User: The target is the growth inhibitor PemK from Maricaulis sp.: MAFPEPETGRVIGYNFLWSHERDAGESAGRKARPVLILAVREITAGREVWVVPFTGQDHAETPHAVAVPPRVQAHLGLTRDASYIIASQINVFVWPGADLNRYPERDGVMDIGFVPPALLRQVQIALRSAWESQAADKTVRDPAS

The starting design is a 72-residue minibinder: MSFAEKLIEKVKEVLEEAEKEVDKEEMEAIKEVIENSKSKDSLESFLKSALLEILEDPEEAKKYLKKIKKVI

Predicted starting complex, target first:
Amino acid sequence: MAFPEPETGRVIGYNFLWSHERDAGESAGRKARPVLILAVREITAGREVWVVPFTGQDHAETPHAVAVPPRVQAHLGLTRDASYIIASQINVFVWPGADLNRYPERDGVMDIGFVPPALLRQVQIALRSAWESQAADKTVRDPAS
Amino acid sequence: MSFAEKLIEKVKEVLEEAEKEVDKEEMEAIKEVIENSKSKDSLESFLKSALLEILEDPEEAKKYLKKIKKVI
Repeated sequence: MAFPEPETGRVIGYNFLWSHERDAGESAGRKARPVLILAVREITAGREVWVVPFTGQDHAETPHAVAVPPRVQAHLGLTRDASYIIASQINVFVWPGADLNRYPERDGVMDIGFVPPALLRQVQIALRSAWESQAADKTVRDPAS
Repeated sequence: MSFAEKLIEKVKEVLEEAEKEVDKEEMEAIKEVIENSKSKDSLESFLKSALLEILEDPEEAKKYLKKIKKVI
């Protein structure tokens, strides 16, 4: 099997597209990064997946950013590139999609592992808060070609 | 009792035996993942991550994961 199952809580490698990149006319993410699957919905076209990105940049002051504990970073084999999860930036696609990618910093694996339940819940809450305050930005990605 | 219900009850039993409490929100996250899981390998991977965080002791996490895997 080439792809893991899309499941809430799984972390995968993905060419995530930020809203500012989308608004600038870009149609593909610049590089693979870890993303967290927050929702999987059965729709007519298949399995619709919602992902939010990890980032290594300092987001202590960023609304709806969730800090990733160092022990969780270590467990996932992620270090400086995964200090925060940005719950206000969402990509949505039909699994498996064209933008699934190997993550070079984890020896080129696509399936990075699962976040623990406390972190998953924090991110779910942050997404809900971002959505209800109209701060969430959803980018629908093109189906696989 | 469904497989998911059996597994959730085993997780609760293990946490009680380990004298660890998780709050309601964390338990709901555990239930959600178990109820929506697509494979035994995914469940094992998730439960390993959960136990490593909750127990904060890799040897205890390994011990209790073995007990839970008997239900999987």

Where does it sit?

Model: Its second and third helices cover target F114, P116 and the helix running from P117 through R121. Target E7 and R10 lie on one flank, R71 and H75 on the other. All structures here are computed, and every statement about binding comes from a prediction of the interface, not a measurement.

User: What does V33M+S37L do to the binder?

Model: Predicted binding is improved. V33, in helix 2, only grazes target T8 and L120, whereas M33 reaches F114. In the following loop, L37 gives up serine's hydrogen bond to target E7 and rests against E7 and F114. Covering that aromatic ring probably outweighs the lost bond and the contacts that binder E26 and A29 lose. Both replacements are kept.

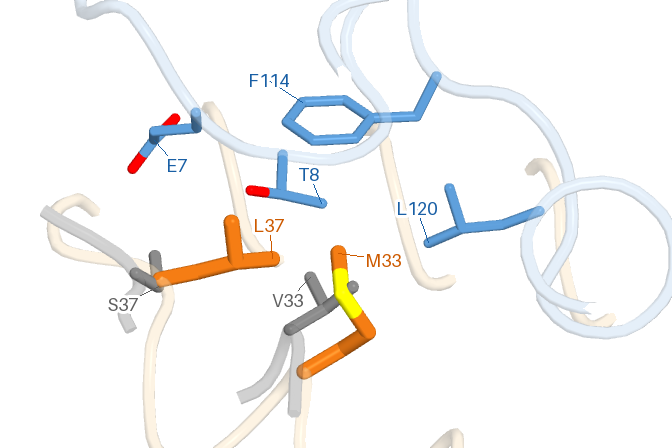
V33M+S37L near target E7, T8, F114 and L120, with old side chains gray, new ones orange and target residues blue. These views use one predicted model apiece and draw its polar contacts as dashes; the discussion ignores those that don't recur across predictions.

User: And A29M+S45E?

Model: The predicted effect is positive, and both carry forward. A29 hardly reaches target P117, while M29 spans P117, L120 and R121. Position 45, in helix 3, touches target F114 either way. Binder E26 also regains P117, and M33 gains L120. The added nonpolar contact is the likelier cause, though neither replacement is tried alone.

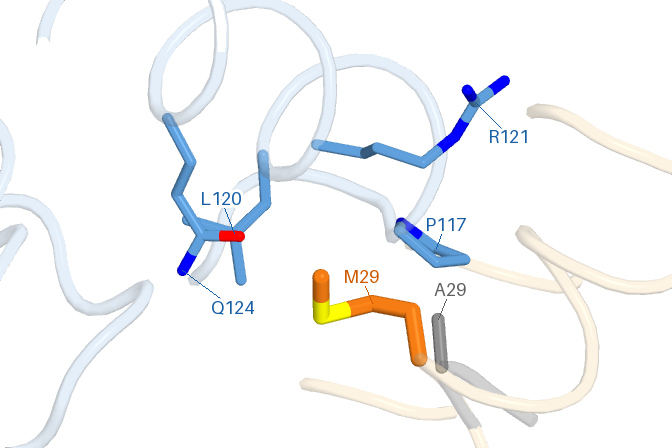
A29M beside target P117, L120, R121 and Q124.

User: What about E26M+E53V?

Model: Predicted binding is much weaker. In the best design so far, E26 lies against target P117 and E53, in helix 3, against P116. The variant cannot be placed reliably, so its contacts are unknown and neither replacement can be singled out.

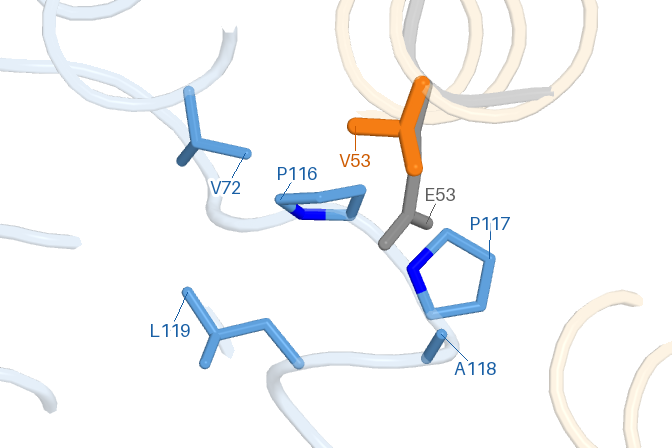
E53V overlaid on the earlier pose, near target P116, P117, A118 and L119.

User: How does S49H+E53I fare?

Model: It is predicted to diminish binding greatly, with no dependable binding mode. S49, in helix 3, touches target H75 and hydrogen-bonds to the F114 backbone. A histidine ring may fit poorly there, or the loss of glutamate at 53 may be responsible.

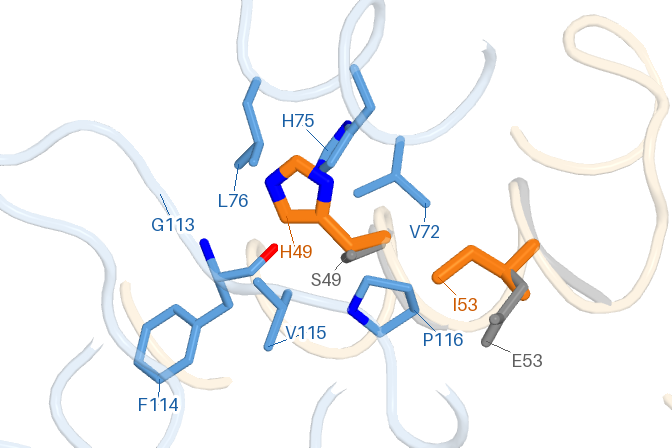
S49H+E53I overlaid on the earlier pose, near target H75, F114 and P116.

User: What happens with E25D+S49R?

Model: Predicted binding is sharply reduced, and the binder's position becomes uncertain. The shorter aspartate might fall short of target R121, which E25 touches from helix 2. Arginine, meanwhile, puts a long, charged side chain where serine sits close to the target backbone.

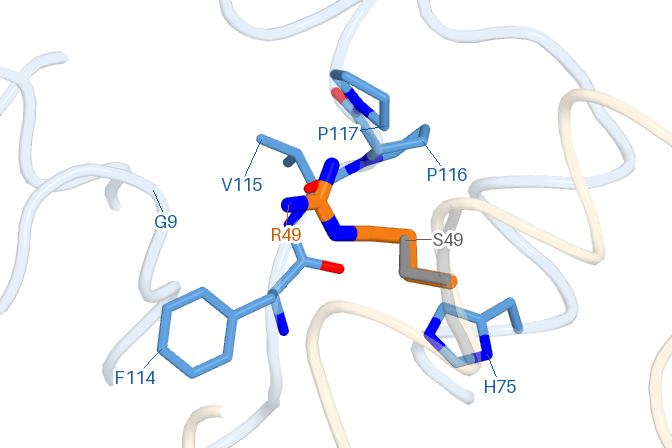
S49R overlaid on the earlier pose, near target H75, F114 and P116.

User: And E45D+E56K?

Model: The predicted effect is strongly negative, with no trustworthy placement. E56, in a binder loop, forms a salt bridge with target R71, so lysine could turn attraction into repulsion. Aspartate at 45 also offers target F114 less side chain and favors helices less.

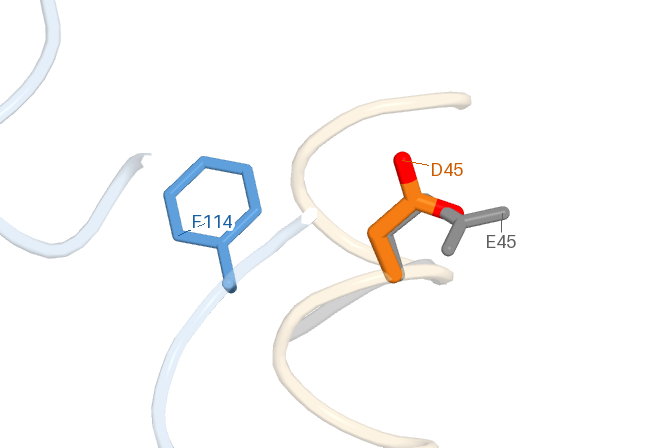
E45D overlaid on the earlier pose, beside target F114.

User: What does A50K+L52K do?

Model: Predicted binding is far weaker, and the model settles on no clear arrangement. In helix 3, A50 meets target P117 and L52 meets H75. Lysines would bring length and charge to both nonpolar contacts, which may be hard to accommodate.

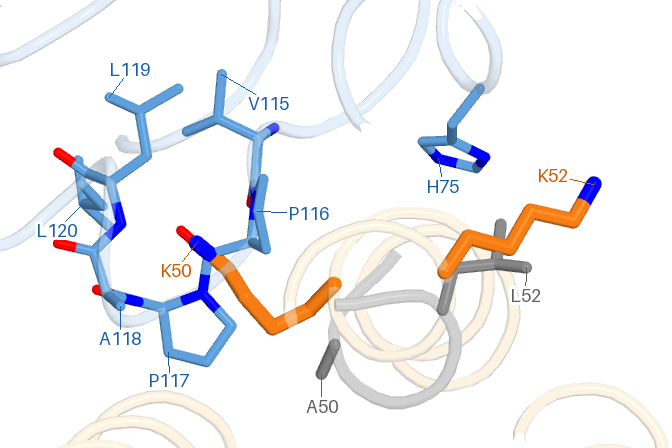
A50K+L52K overlaid on the earlier pose, near target H75, P116 and P117.

User: How about L37M+F46Y?

Model: This pair is predicted to diminish binding substantially. Yet M37 still touches target E7 and F114, Y46 in helix 3 keeps phenylalanine's contacts with F114 and P117, and binder E25 gains a salt bridge to R121. The contacts do not explain the loss, though burying tyrosine's hydroxyl could be costly.

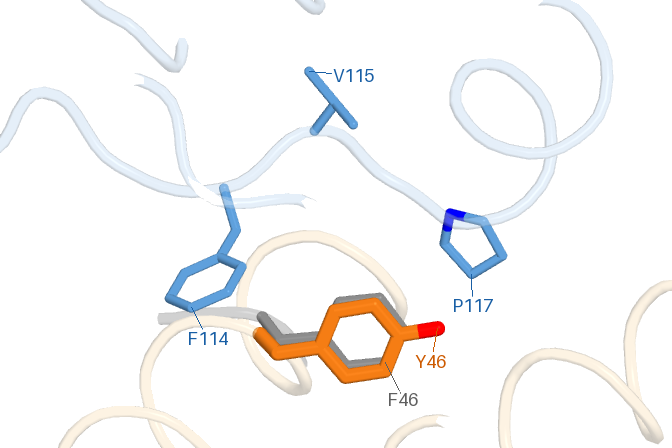
F46Y beside target F114, V115 and P117.

User: And F46W alone?

Model: Predicted binding is essentially unchanged. Tryptophan contacts the same target F114 and P117, while binder E53 gains a hydrogen bond to the L119 backbone and S49 loses H75. A larger ring apparently fits without benefit, so F46 stays.

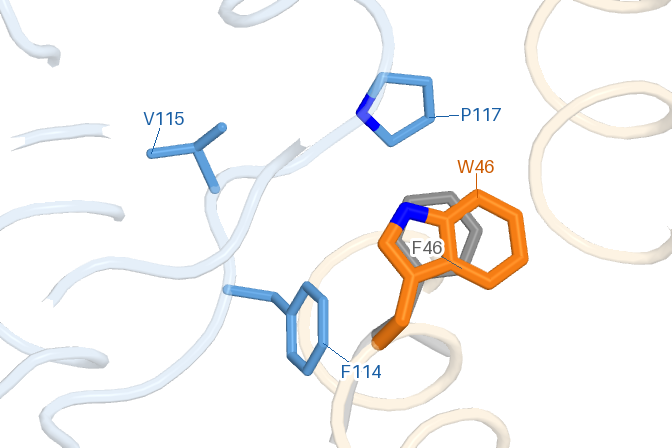
F46W beside target F114, V115 and P117.

User: What about L37V+A50V?

Model: Predicted binding is greatly reduced, and the complex is too uncertain to read. Valine at 37 may not reach target F114 as leucine does, while at 50 it could crowd P117.

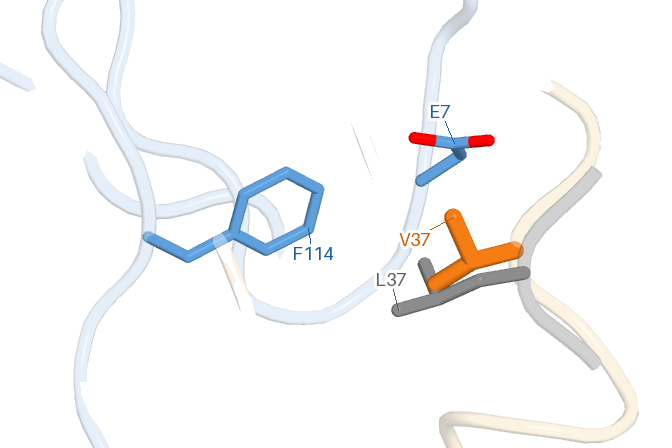
L37V beside target E7 and F114.

User: What comes of S49I+E56D?

Model: Predicted binding stays about the same, and neither is kept. I49 loses the hydrogen bond to the target backbone but contacts H75, F114, V115 and P116. D56 loses the salt bridge and only brushes R71. Gains and losses may cancel, but serine's hydrogen bond appears dispensable here.

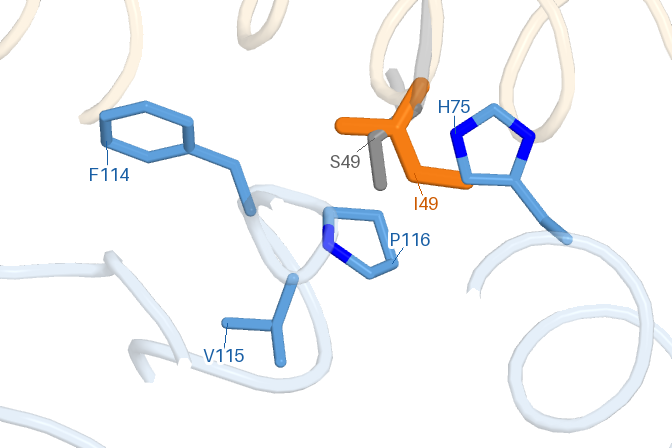
S49I among target H75, F114, V115 and P116.

User: And S49Y+E53L?

Model: The predicted effect is heavily negative, leaving no reliable model of the contacts. Tyrosine may be too large for the space by target H75 and F114, and leucine replaces the glutamate beside P116. Nonpolar residues at 53 consistently accompany large losses, but always alongside another replacement.

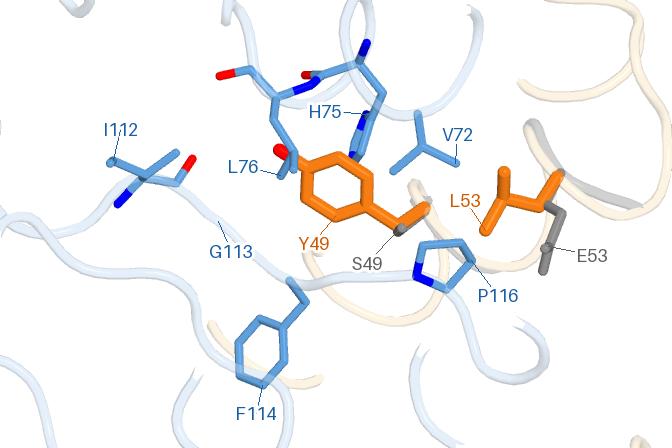
S49Y+E53L overlaid on the earlier pose, near target H75, F114 and P116.

User: What does M33V+L37S do?

Model: Predicted binding is much weaker, with no convincing placement. This restores the starting residues, removing the methionine against target F114 and L120 and the leucine against E7 and F114. It supports the value of that pair without separating their contributions.

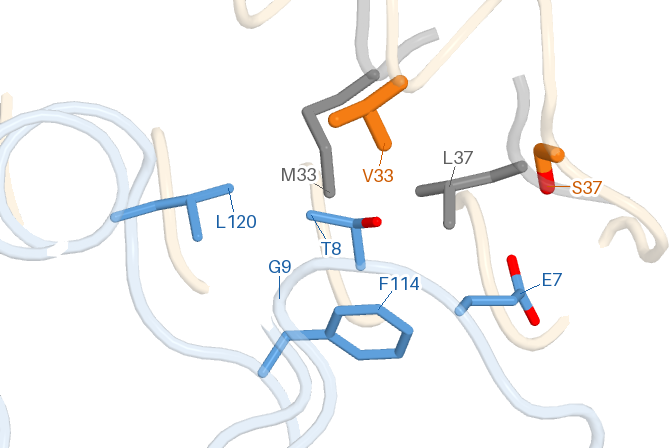
M33V+L37S near target E7, T8, F114 and L120.

User: And L37Y?

Model: By itself, it is predicted to diminish binding severely, and where the binder sits becomes unclear. Leucine nestles against target E7 and F114, a spot that may not suit a long, rigid ring.

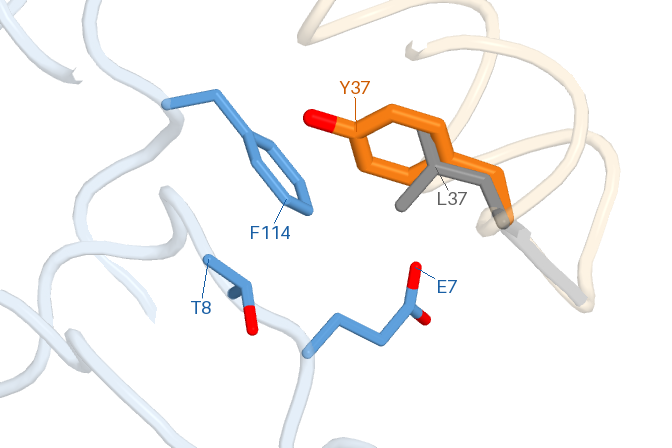
L37Y beside target E7, T8 and F114.

User: How does E26V fare?

Model: It is predicted to boost binding greatly, and it is kept. E26 touches only target P117, while V26 covers P117 and A118. A compact nonpolar side chain plausibly suits these residues better than a carboxylate does. Binder E25 also gains a salt bridge with R121 and E53 a hydrogen bond to the L119 backbone, although S49 loses H75.

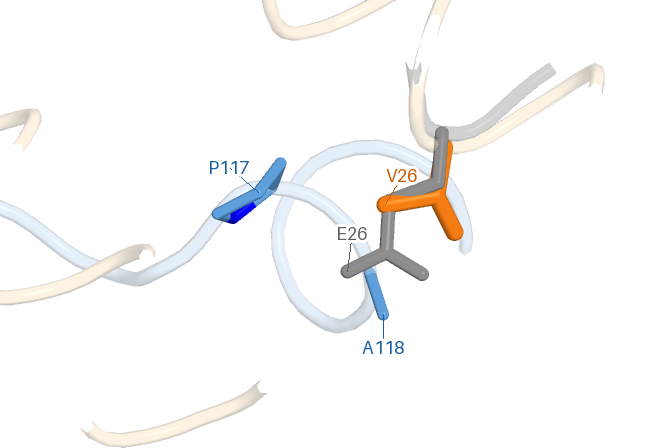
E26V beside target P117 and A118.

User: What about E25M+V26T?

Model: Predicted binding is reduced. M25 still touches target R121 but cannot form the salt bridge. T26, shaped like valine but with a hydroxyl, keeps P117 and loses A118. Either loss could matter, and binder S49 regaining H75 evidently does not compensate. E25 and V26 stay.

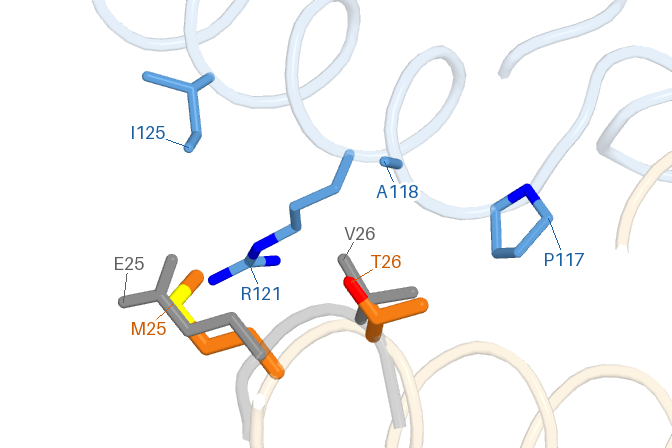
E25M+V26T near target P117, A118 and R121.

User: Which design is best overall?

Model: The one carrying E26V+A29M+V33M+S37L+S45E, whose interface is modelled with confidence and whose predicted binding is far stronger than the start's: MSFAEKLIEKVKEVLEEAEKEVDKEVMEMIKEMIENLKSKDSLEEFLKSALLEILEDPEEAKKYLKKIKKVI

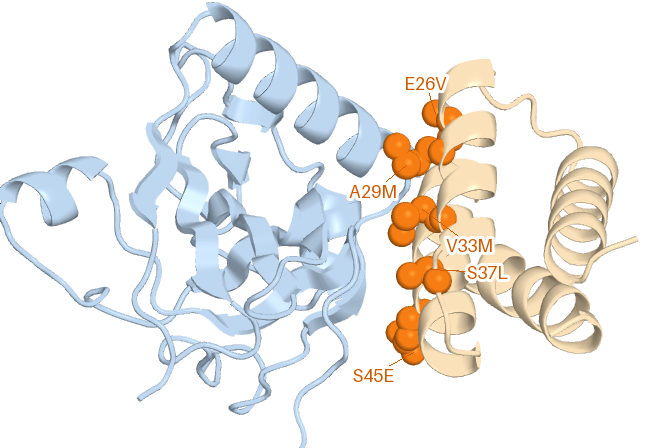
The whole final complex, with the target pale blue, the binder pale orange and side chains that differ from the start as orange spheres.

User: What does this target want from a binder?

Model: The predictions favor nonpolar cover over target F114, P117, A118 and L120. On the binder, that means a compact valine at 26, long methionines at 29 and 33, leucine at 37, and phenylalanine or tryptophan at 46. I30 and A50 also meet target P117, and L52 meets H75.

Around this patch, the favored design keeps polar partners. Binder E25 pairs with target R121, E53 hydrogen-bonds to the A118 and L119 backbone, and E56 sits by R71. Binder S42 hydrogen-bonds to target E7 and R10, though it is never varied. Position 49 takes serine or, at least alongside D56, isoleucine.

The predictions argue most directly against tyrosine at 37 and against shrinking 33 and 37 together. They also disfavor variants with rings or arginine at 49, nonpolar residues at 53, tyrosine at 46, larger residues at 50, or lysine at 52 or 56, although each of those warnings rests on paired replacements.